A methionine sits midway along a helix of the bacterial enzyme CDP-paratose 2-epimerase, in a largely hydrophobic site that also takes in the edge of a β-strand and a helix near the N-terminus. The starting design, a 92-residue minibinder, laid its helices over this surface and paired a short strand with the target's. All the structures were modelled, so every effect on binding described here is a prediction rather than a measurement.

Target sequence: MIKNKKVLLTGGAGFIGTRICNLLYENNEILIYDNLNRNSIKNTNLLDKTNVKLVQGNILDFNYLKSVIDGFRPNIVIHLAAVAGIDTVIKNPVTTMKVNMIGTYNILEAVKNLNLDSASNAERH

Starting binder: MSDDDSDGGTADEVLKRATEQTTEQAKELSLQILRDAYEFAAENAPTEEEKRELEEFYEGLEAYYREVSKSFPVFIFNELDDERALEYLERL

The predicted pose of the binder on its target:
Amino acid sequence: MIKNKKVLLTGGAGFIGTRICNLLYENNEILIYDNLNRNSIKNTNLLDKTNVKLVQGNILDFNYLKSVIDGFRPNIVIHLAAVAGIDTVIKNPVTTMKVNMIGTYNILEAVKNLNLDSASNAERH
Amino acid sequence: MSDDDSDGGTADEVLKRATEQTTEQAKELSLQILRDAYEFAAENAPTEEEKRELEEFYEGLEAYYREVSKSFPVFIFNELDDERALEYLERL
Repeated sequence: MIKNKKVLLTGGAGFIGTRICNLLYENNEILIYDNLNRNSIKNTNLLDKTNVKLVQGNILDFNYLKSVIDGFRPNIVIHLAAVAGIDTVIKNPVTTMKVNMIGTYNILEAVKNLNLDSASNAERH
Repeated sequence: MSDDDSDGGTADEVLKRATEQTTEQAKELSLQILRDAYEFAAENAPTEEEKRELEEFYEGLEAYYREVSKSFPVFIFNELDDERALEYLERL
């Protein structure tokens, strides 16, 4: 179903992400953005595919995340990345959820400008 | 343990079905995941101030997601646990 798209897959080096990548790579261009805390993808041949690229990064690093997104210009984002390491530093479910929500906010903020450029002709104000 | 996550067939079937869903179905699931994550954190907030801050952040994030997702397909599955994420996707 997803075909001929530029897919940004955050958390794509993990268990779910490598499976999604394997389902989609033949018909799409995939950029994986992952901090590599879990690195299941290195046990696969997915990074040998010419239409699969990996960028190591943290979703909390907004400036880097945005620069990667601006360069790749995805059509779709599948956001799996979570800040897993926060549990080992701070054993607090509230803090963990806030940090994950910040990561989600950063993704939304990074793609919002991309869409406004594409949609500006339809929304002229 | 007789059966499991090493059987990629079930996880692969769930994920294949998820990639075939409509944008609206995937958006509704993303909103449910955000709400469930918020509700869990709010139930465990140690102070009323922290609970209120979390609520304000969640409400802003939900509204922002609804706005951005009108024109850009973003699917949010960023749970801490892969098995939880698969459970949500099985609902599709």

## Mutant 1: F75Y

The F75Y substitution was predicted to be neutral for affinity. Binder Phe75 lay in the paired strand, its backbone hydrogen-bonded to target Val77 and His79 and its ring against target Ile76. Tyrosine kept all this and reached target Ile78, while binder Asn78 lost its side-chain hydrogen bond to target His79. The hydroxyl seemed merely tolerated, and the parent sequence was retained.

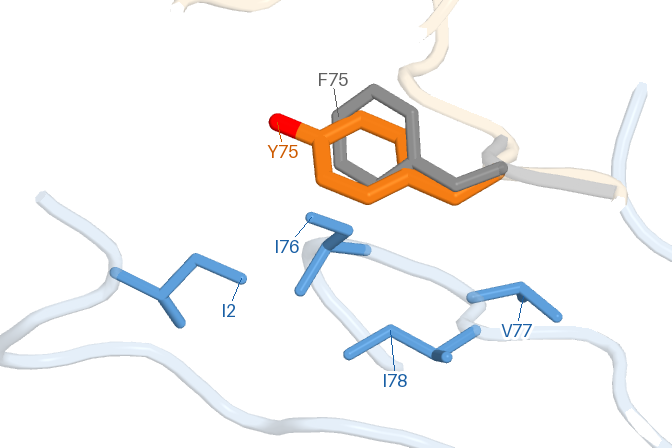
F75Y, with the old side chain in gray, the new one in orange, and target Ile76, Val77 and Ile78 in blue. Dashes in these pictures mark polar contacts in a single prediction; some don't hold up in repeat predictions, and the text doesn't count them.

## Mutant 2: F40L/A41F/F77A

Variant F40L/A41F/F77A gave a large predicted loss of affinity and was dropped. In the binder's first helix, Leu40 gave up a glancing contact with target Pro93, and Phe41 met target Met97 as alanine had. Binder Ala77 kept its backbone pairing but no longer covered target Ile78 and Leu80. Stripping that hydrophobic cover is a plausible cause, though crowding at position 41 could also have contributed.

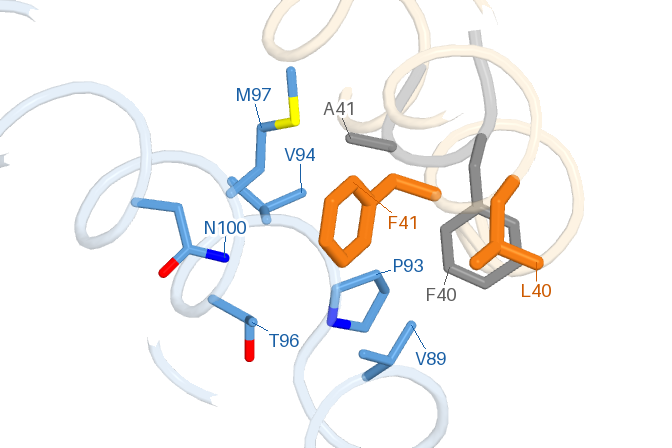
A41F and F40L beside target Pro93, Val94 and Met97.

## Mutant 3: D12W/L54Y/F72N

Where D12W/L54Y/F72N was made, computed affinity fell steeply, so the parent sequence stayed. Binder Trp12 traded a salt bridge to target Arg19 for packing along that helix, and binder Tyr54 added a hydrogen bond to the backbone of target Val94. Binder Phe72 had nestled among target Pro74 through Val77, Val111 and Leu114, whereas asparagine touched only target Val111 and Asn115. A small amide probably suits that greasy hollow poorly, but it was not tested alone.

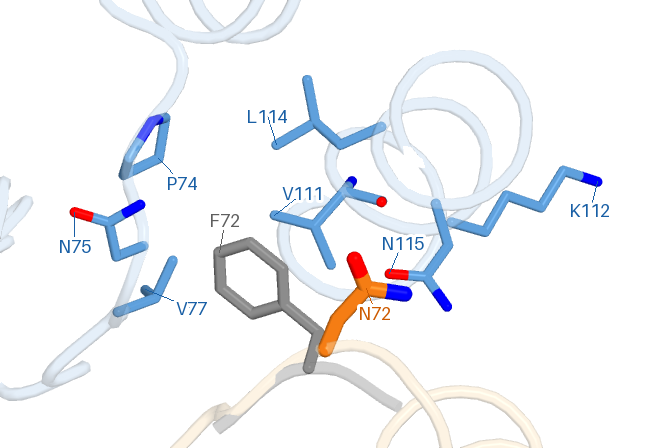
F72N among target Pro74, Val77, Val111, Leu114 and Asn115.

## Mutant 4: E20Y/F57L/Y64R

Versus the parent sequence, E20Y/F57L/Y64R was predicted to bind about equally well, and it was not adopted. Binder Tyr20 stayed against target Met1. In the binder's second helix, Leu57 touched target Lys98 instead of Met101, and Arg64 turned a hydrogen bond with target Glu109 into a salt bridge. The arginine also came close to target Lys112, where repulsion may have offset any benefit.

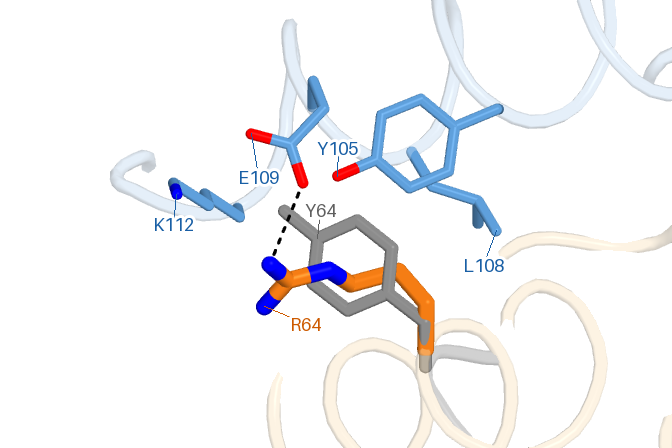
Y64R with target Tyr105, Leu108, Glu109 and Lys112.

## Mutant 5: T19F

When T19F was introduced, the computed verdict for binding was essentially no change. Binder Thr19, in the first helix, had rested on target Leu24; phenylalanine spread over target Ile2, Ile20, Leu23 and Ile78. Binder Leu15 meanwhile came off target Ile16, so the ring may have rearranged the packing more than it improved it. Threonine was kept.

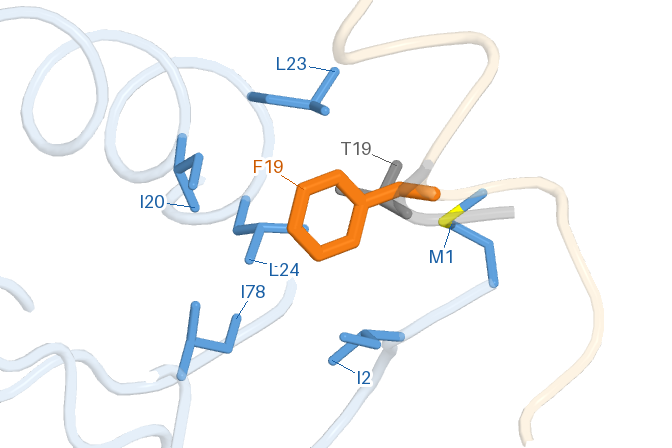
T19F near target Ile2, Ile20, Leu23, Leu24 and Ile78.

## Mutant 6: V68Y/P73L/D82Y

Predicted binding, given V68Y/P73L/D82Y, dropped sharply, and the mutant was discarded. Binder Tyr68 kept valine's contacts with target Leu108 and Lys112 and extended to Asn115, while binder Leu73 behaved much like the proline. In a binder loop, Tyr82 forfeited aspartate's salt bridge to target Arg38. The whole binder shifted, its first helix losing hold of target Ile16 and Arg19. Bulk at position 68 may have levered it aside, although the mutations cannot be separated.

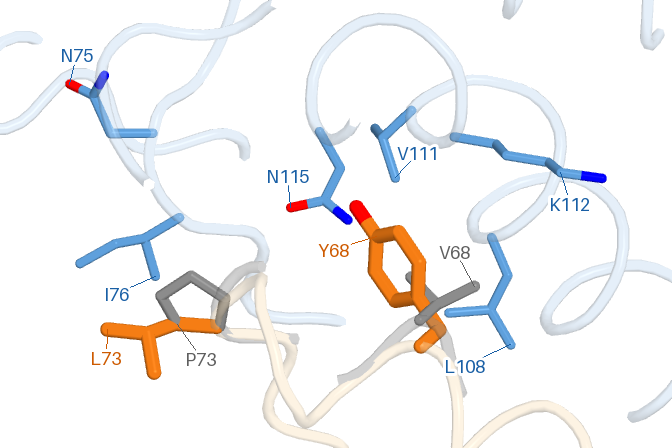
V68Y and P73L with target Ile76, Leu108, Lys112 and Asn115.

## Mutant 7: I76V

The I76V substitution was neutral with respect to modelled affinity. Binder Ile76, in the strand, had leaned on target Thr104; valine did the same and also met target His79. Both side chains are β-branched and comfortable in a strand, which probably made them interchangeable. The parent sequence kept isoleucine.

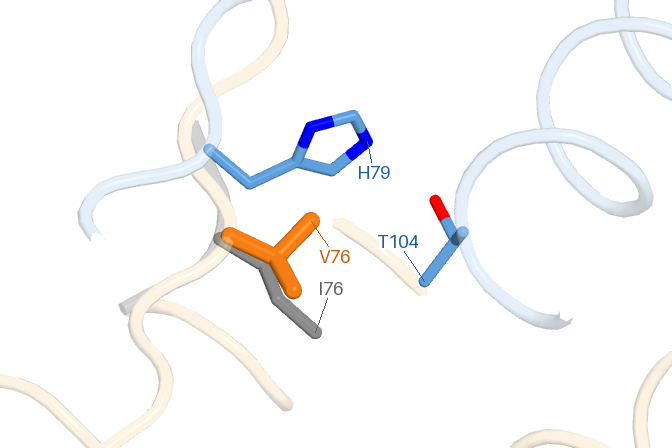
I76V against target His79 and Thr104.

## Mutant 8: F72L

Variant F72L came out at parity in predicted affinity and was not carried forward. In the loop before the binder's strand, leucine held on to target Asn75, Ile76 and Leu114 and added Asn115, but lost Pro74, Val77 and Val111. Read alongside the asparagine mutant, this suggested that hydrophobic character mattered more here than an aromatic ring.

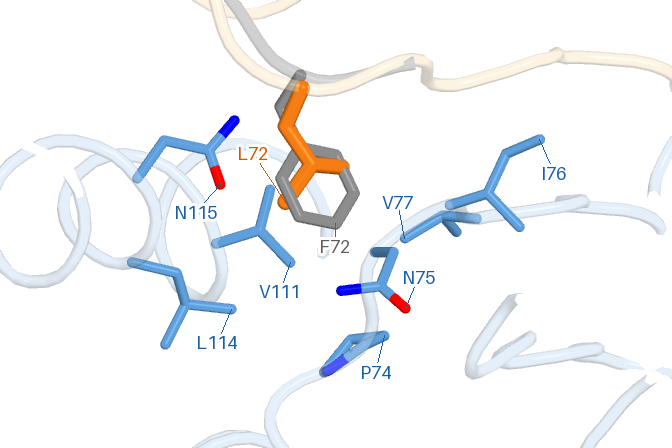
F72L among target Asn75, Ile76, Val111, Leu114 and Asn115.

## Mutant 9: L15F/I76A/E79V

With L15F/I76A/E79V in place, the binder's computed affinity was preserved. Binder Phe15 kept leucine's contacts with target Ile16 and Arg19 but not Ile20. Binder Ala76 only grazed target His79 and Thr104, and binder Val79 was as peripheral as the glutamate before it. New packing elsewhere, on target Met97 and Met101, may have compensated for the thinner strand contacts. The parent sequence was unchanged.

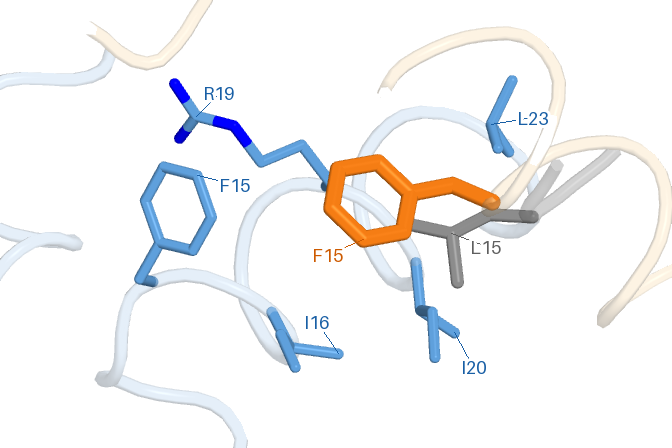
L15F beside target Ile16, Arg19 and Ile20.

## Mutant 10: V68I/F77Y/D82N

Compared with the parent sequence, V68I/F77Y/D82N was expected to bind about as well, and it was set aside. Binder Ile68 sat on target Leu108 and Lys112 as valine had, and binder Tyr77 still covered target Ile78, though not Leu80. Binder Asn82 lost the salt bridge to target Arg38, which suggested that losing this bridge was not enough to explain the sixth mutant.

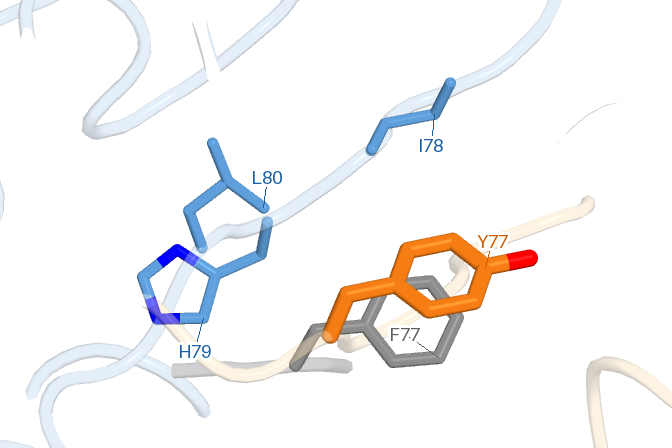
F77Y over target Ile78, His79 and Leu80.

## Mutant 11: F57M

Once F57M was introduced, the predicted verdict for binding was improvement, and this mutant became the parent sequence. Binder Phe57 had touched only target Met101; methionine kept that contact and also lay along target Lys98. A flexible, unbranched side chain can plausibly fit against both a methionine and the aliphatic stem of a lysine. Leucine, tried earlier with other mutations, had reached the lysine but let go of the methionine.

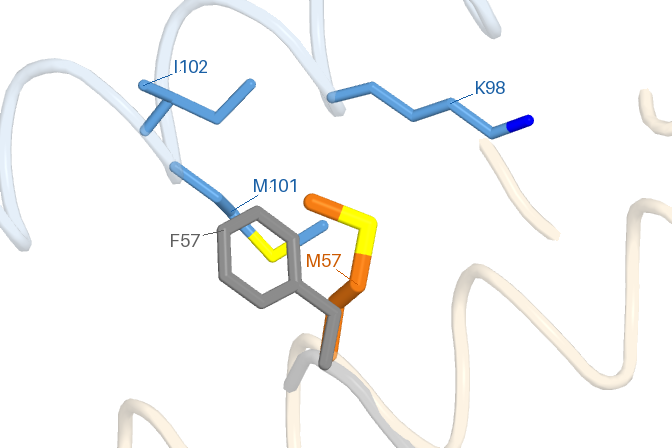
F57M with target Lys98, Met101 and Ile102.

## Mutant 12: V68P

Variant V68P showed a large loss in computed affinity and was rejected. Proline made no lasting contact where binder Val68 had met target Leu108 and Lys112. The binder settled differently, its first helix leaving target Phe15 and Arg19 and meeting Val83. Proline lacks the amide hydrogen that a helix relies on, so it probably distorted the end of the binder's second helix.

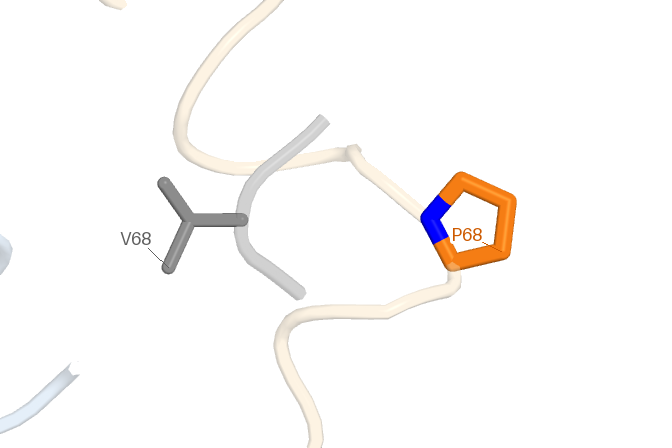
V68P, with the old binder superimposed on the new pose and no target residue near enough to draw.

## Mutant 13: L61Y

The L61Y substitution reduced predicted affinity, so leucine stayed. Like binder Leu61, tyrosine lay against target Met101, Thr104 and Tyr105, and it added a hydrogen bond to Thr104. However, binder Asn78 lost its own bond to that threonine, along with its backbone pairing to target His79. The longer side chain apparently gained its polar contact at the expense of the neighbouring strand.

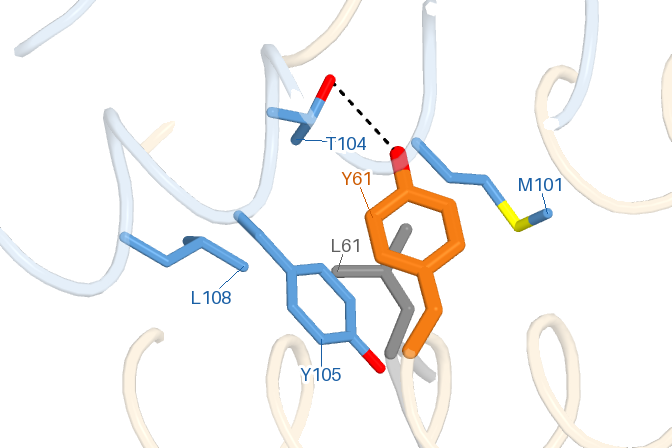
L61Y against target Met101, Thr104 and Tyr105.

## Mutant 14: D12E/T19Q/Q21K

For variant D12E/T19Q/Q21K, the prediction was parity in affinity, and the parent sequence stood. Binder Glu12 did not maintain the salt bridge to target Arg19, binder Gln19 left target Leu24 and merely brushed Met1, and position 21 remained out of contact. This early stretch of the binder's first helix loosened at no evident cost, so it probably contributed little.

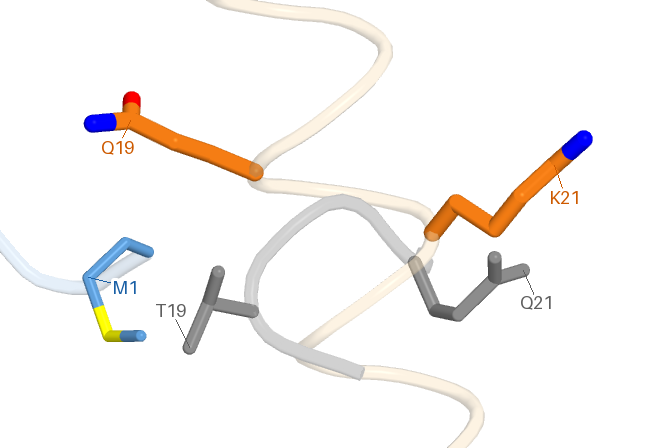
T19Q and Q21K with target Met1, the old binder superimposed on the new pose.

## Mutant 15: A37M/N78D/L92M

Where A37M/N78D/L92M was made, modelled affinity climbed, and these mutations joined F57M in the parent sequence. Binder Ala37 had reached only target Met97, whereas methionine also extended to Val83, Asn100 and Met101, presumably filling empty space. Binder Asp78 gave up asparagine's bonds to target His79 and Thr104 for a hydrogen bond to the backbone of target Val83. At the binder's C-terminus, where leucine had made no stable contact, Met92 paired its backbone with target Met1 and rested on Ile2.

The binder also shifted, gaining a salt bridge from its Glu50 to target Lys98 and losing the one from its Asp12 to target Arg19. Every mutation made new contacts, so none can be credited alone.

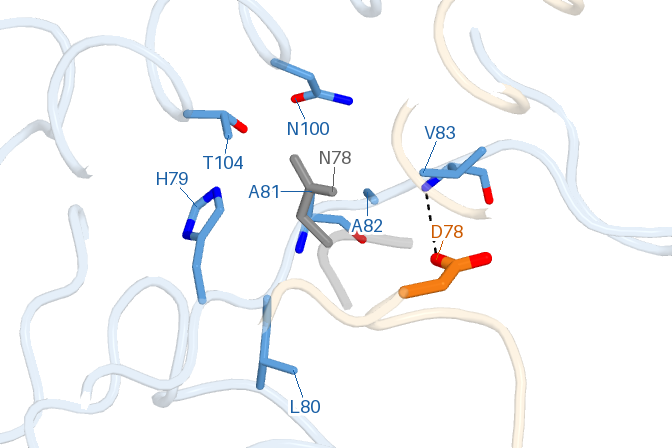
N78D with target His79, Leu80, Val83 and Thr104.

## Mutant 16: A41G

Against the new parent sequence, A41G was predicted to bind about equally well. Binder Ala41 had set its methyl group on target Met97, while glycine only skimmed that residue, Pro93 and Val94. The methyl may have been dispensable because binder Met37 and Phe40 already covered the same methionine. Alanine was retained.

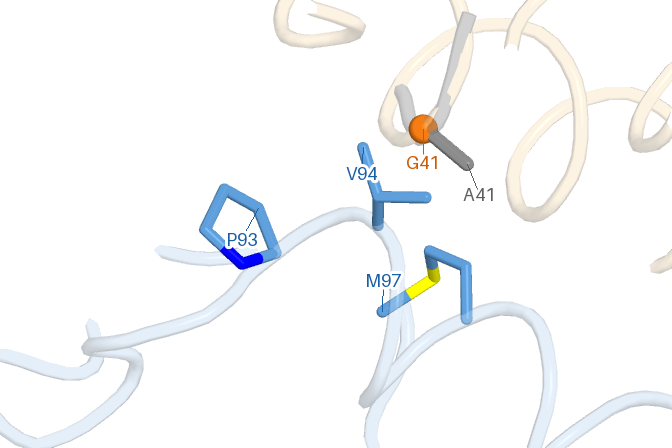
A41G near target Pro93, Val94 and Met97.

## Mutant 17: A45Y/L54E/F75V

When A45Y/L54E/F75V was introduced, the computed verdict for binding was severe impairment, and the mutant was not kept. Binder Tyr45 made fuller contact with target Val94 than alanine had. Binder Glu54 lay against target Lys98, like leucine, without forming a salt bridge. Binder Val75 preserved the backbone pairing but lost target Ile76, and its strand neighbours came off target Val77 and Thr104. Either a poorly compensated charge or a less well packed strand could account for the result.

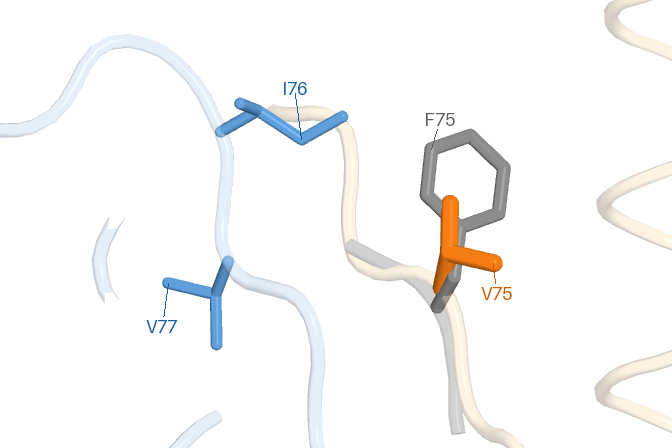
F75V beside target Ile76 and Val77.

## The resulting design

The best design carried A37M/F57M/N78D/L92M and was predicted to bind far better than the starting one, with a confidently modelled interface.

Final sequence: MSDDDSDGGTADEVLKRATEQTTEQAKELSLQILRDMYEFAAENAPTEEEKRELEEMYEGLEAYYREVSKSFPVFIFDELDDERALEYLERM

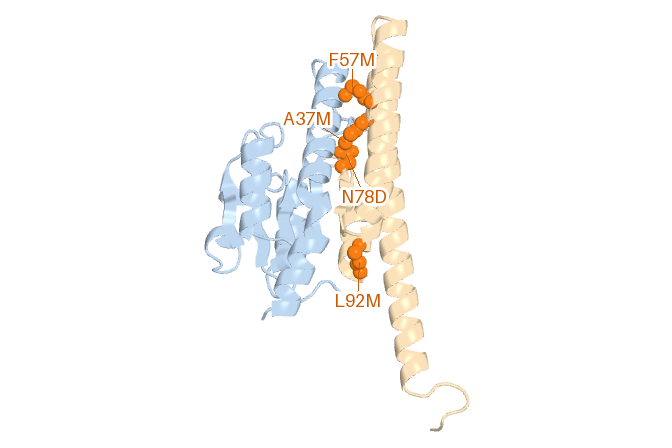
The whole final complex, with the target in pale blue, the binder in pale orange and the side chains that differ from the start as orange spheres.

## What this target wants

The predictions favored a binder that paired its backbone, from residue 73 to 79, with target Val77, His79 and Ala81, and covered that strand with large side chains. Phenylalanine or tyrosine served at binder positions 75 and 77, phenylalanine or leucine at 72, and position 76 tolerated smaller residues.

Along the target helix from Met97 to Lys112, the models favored methionine at binder position 57, leucine at 61, and valine or isoleucine at 68. Binder Met37, Asp78 and Met92 were favored as a set. Binder Met37, Met57 and Leu61 converged on the target's central Met101, while at the rim binder Glu50 and Glu53 paired with target Lys98, and binder Tyr64 hydrogen-bonded to target Glu109. The start of the binder's first helix appeared to matter little.

The predictions argued most directly against proline at binder position 68 and tyrosine at 61. With less certainty, since these came in combinations, they also disfavored a bulky ring at 41 or 68, a small polar residue at 72, tyrosine or glutamate at 54, and small side chains in place of the aromatics at 75 and 77.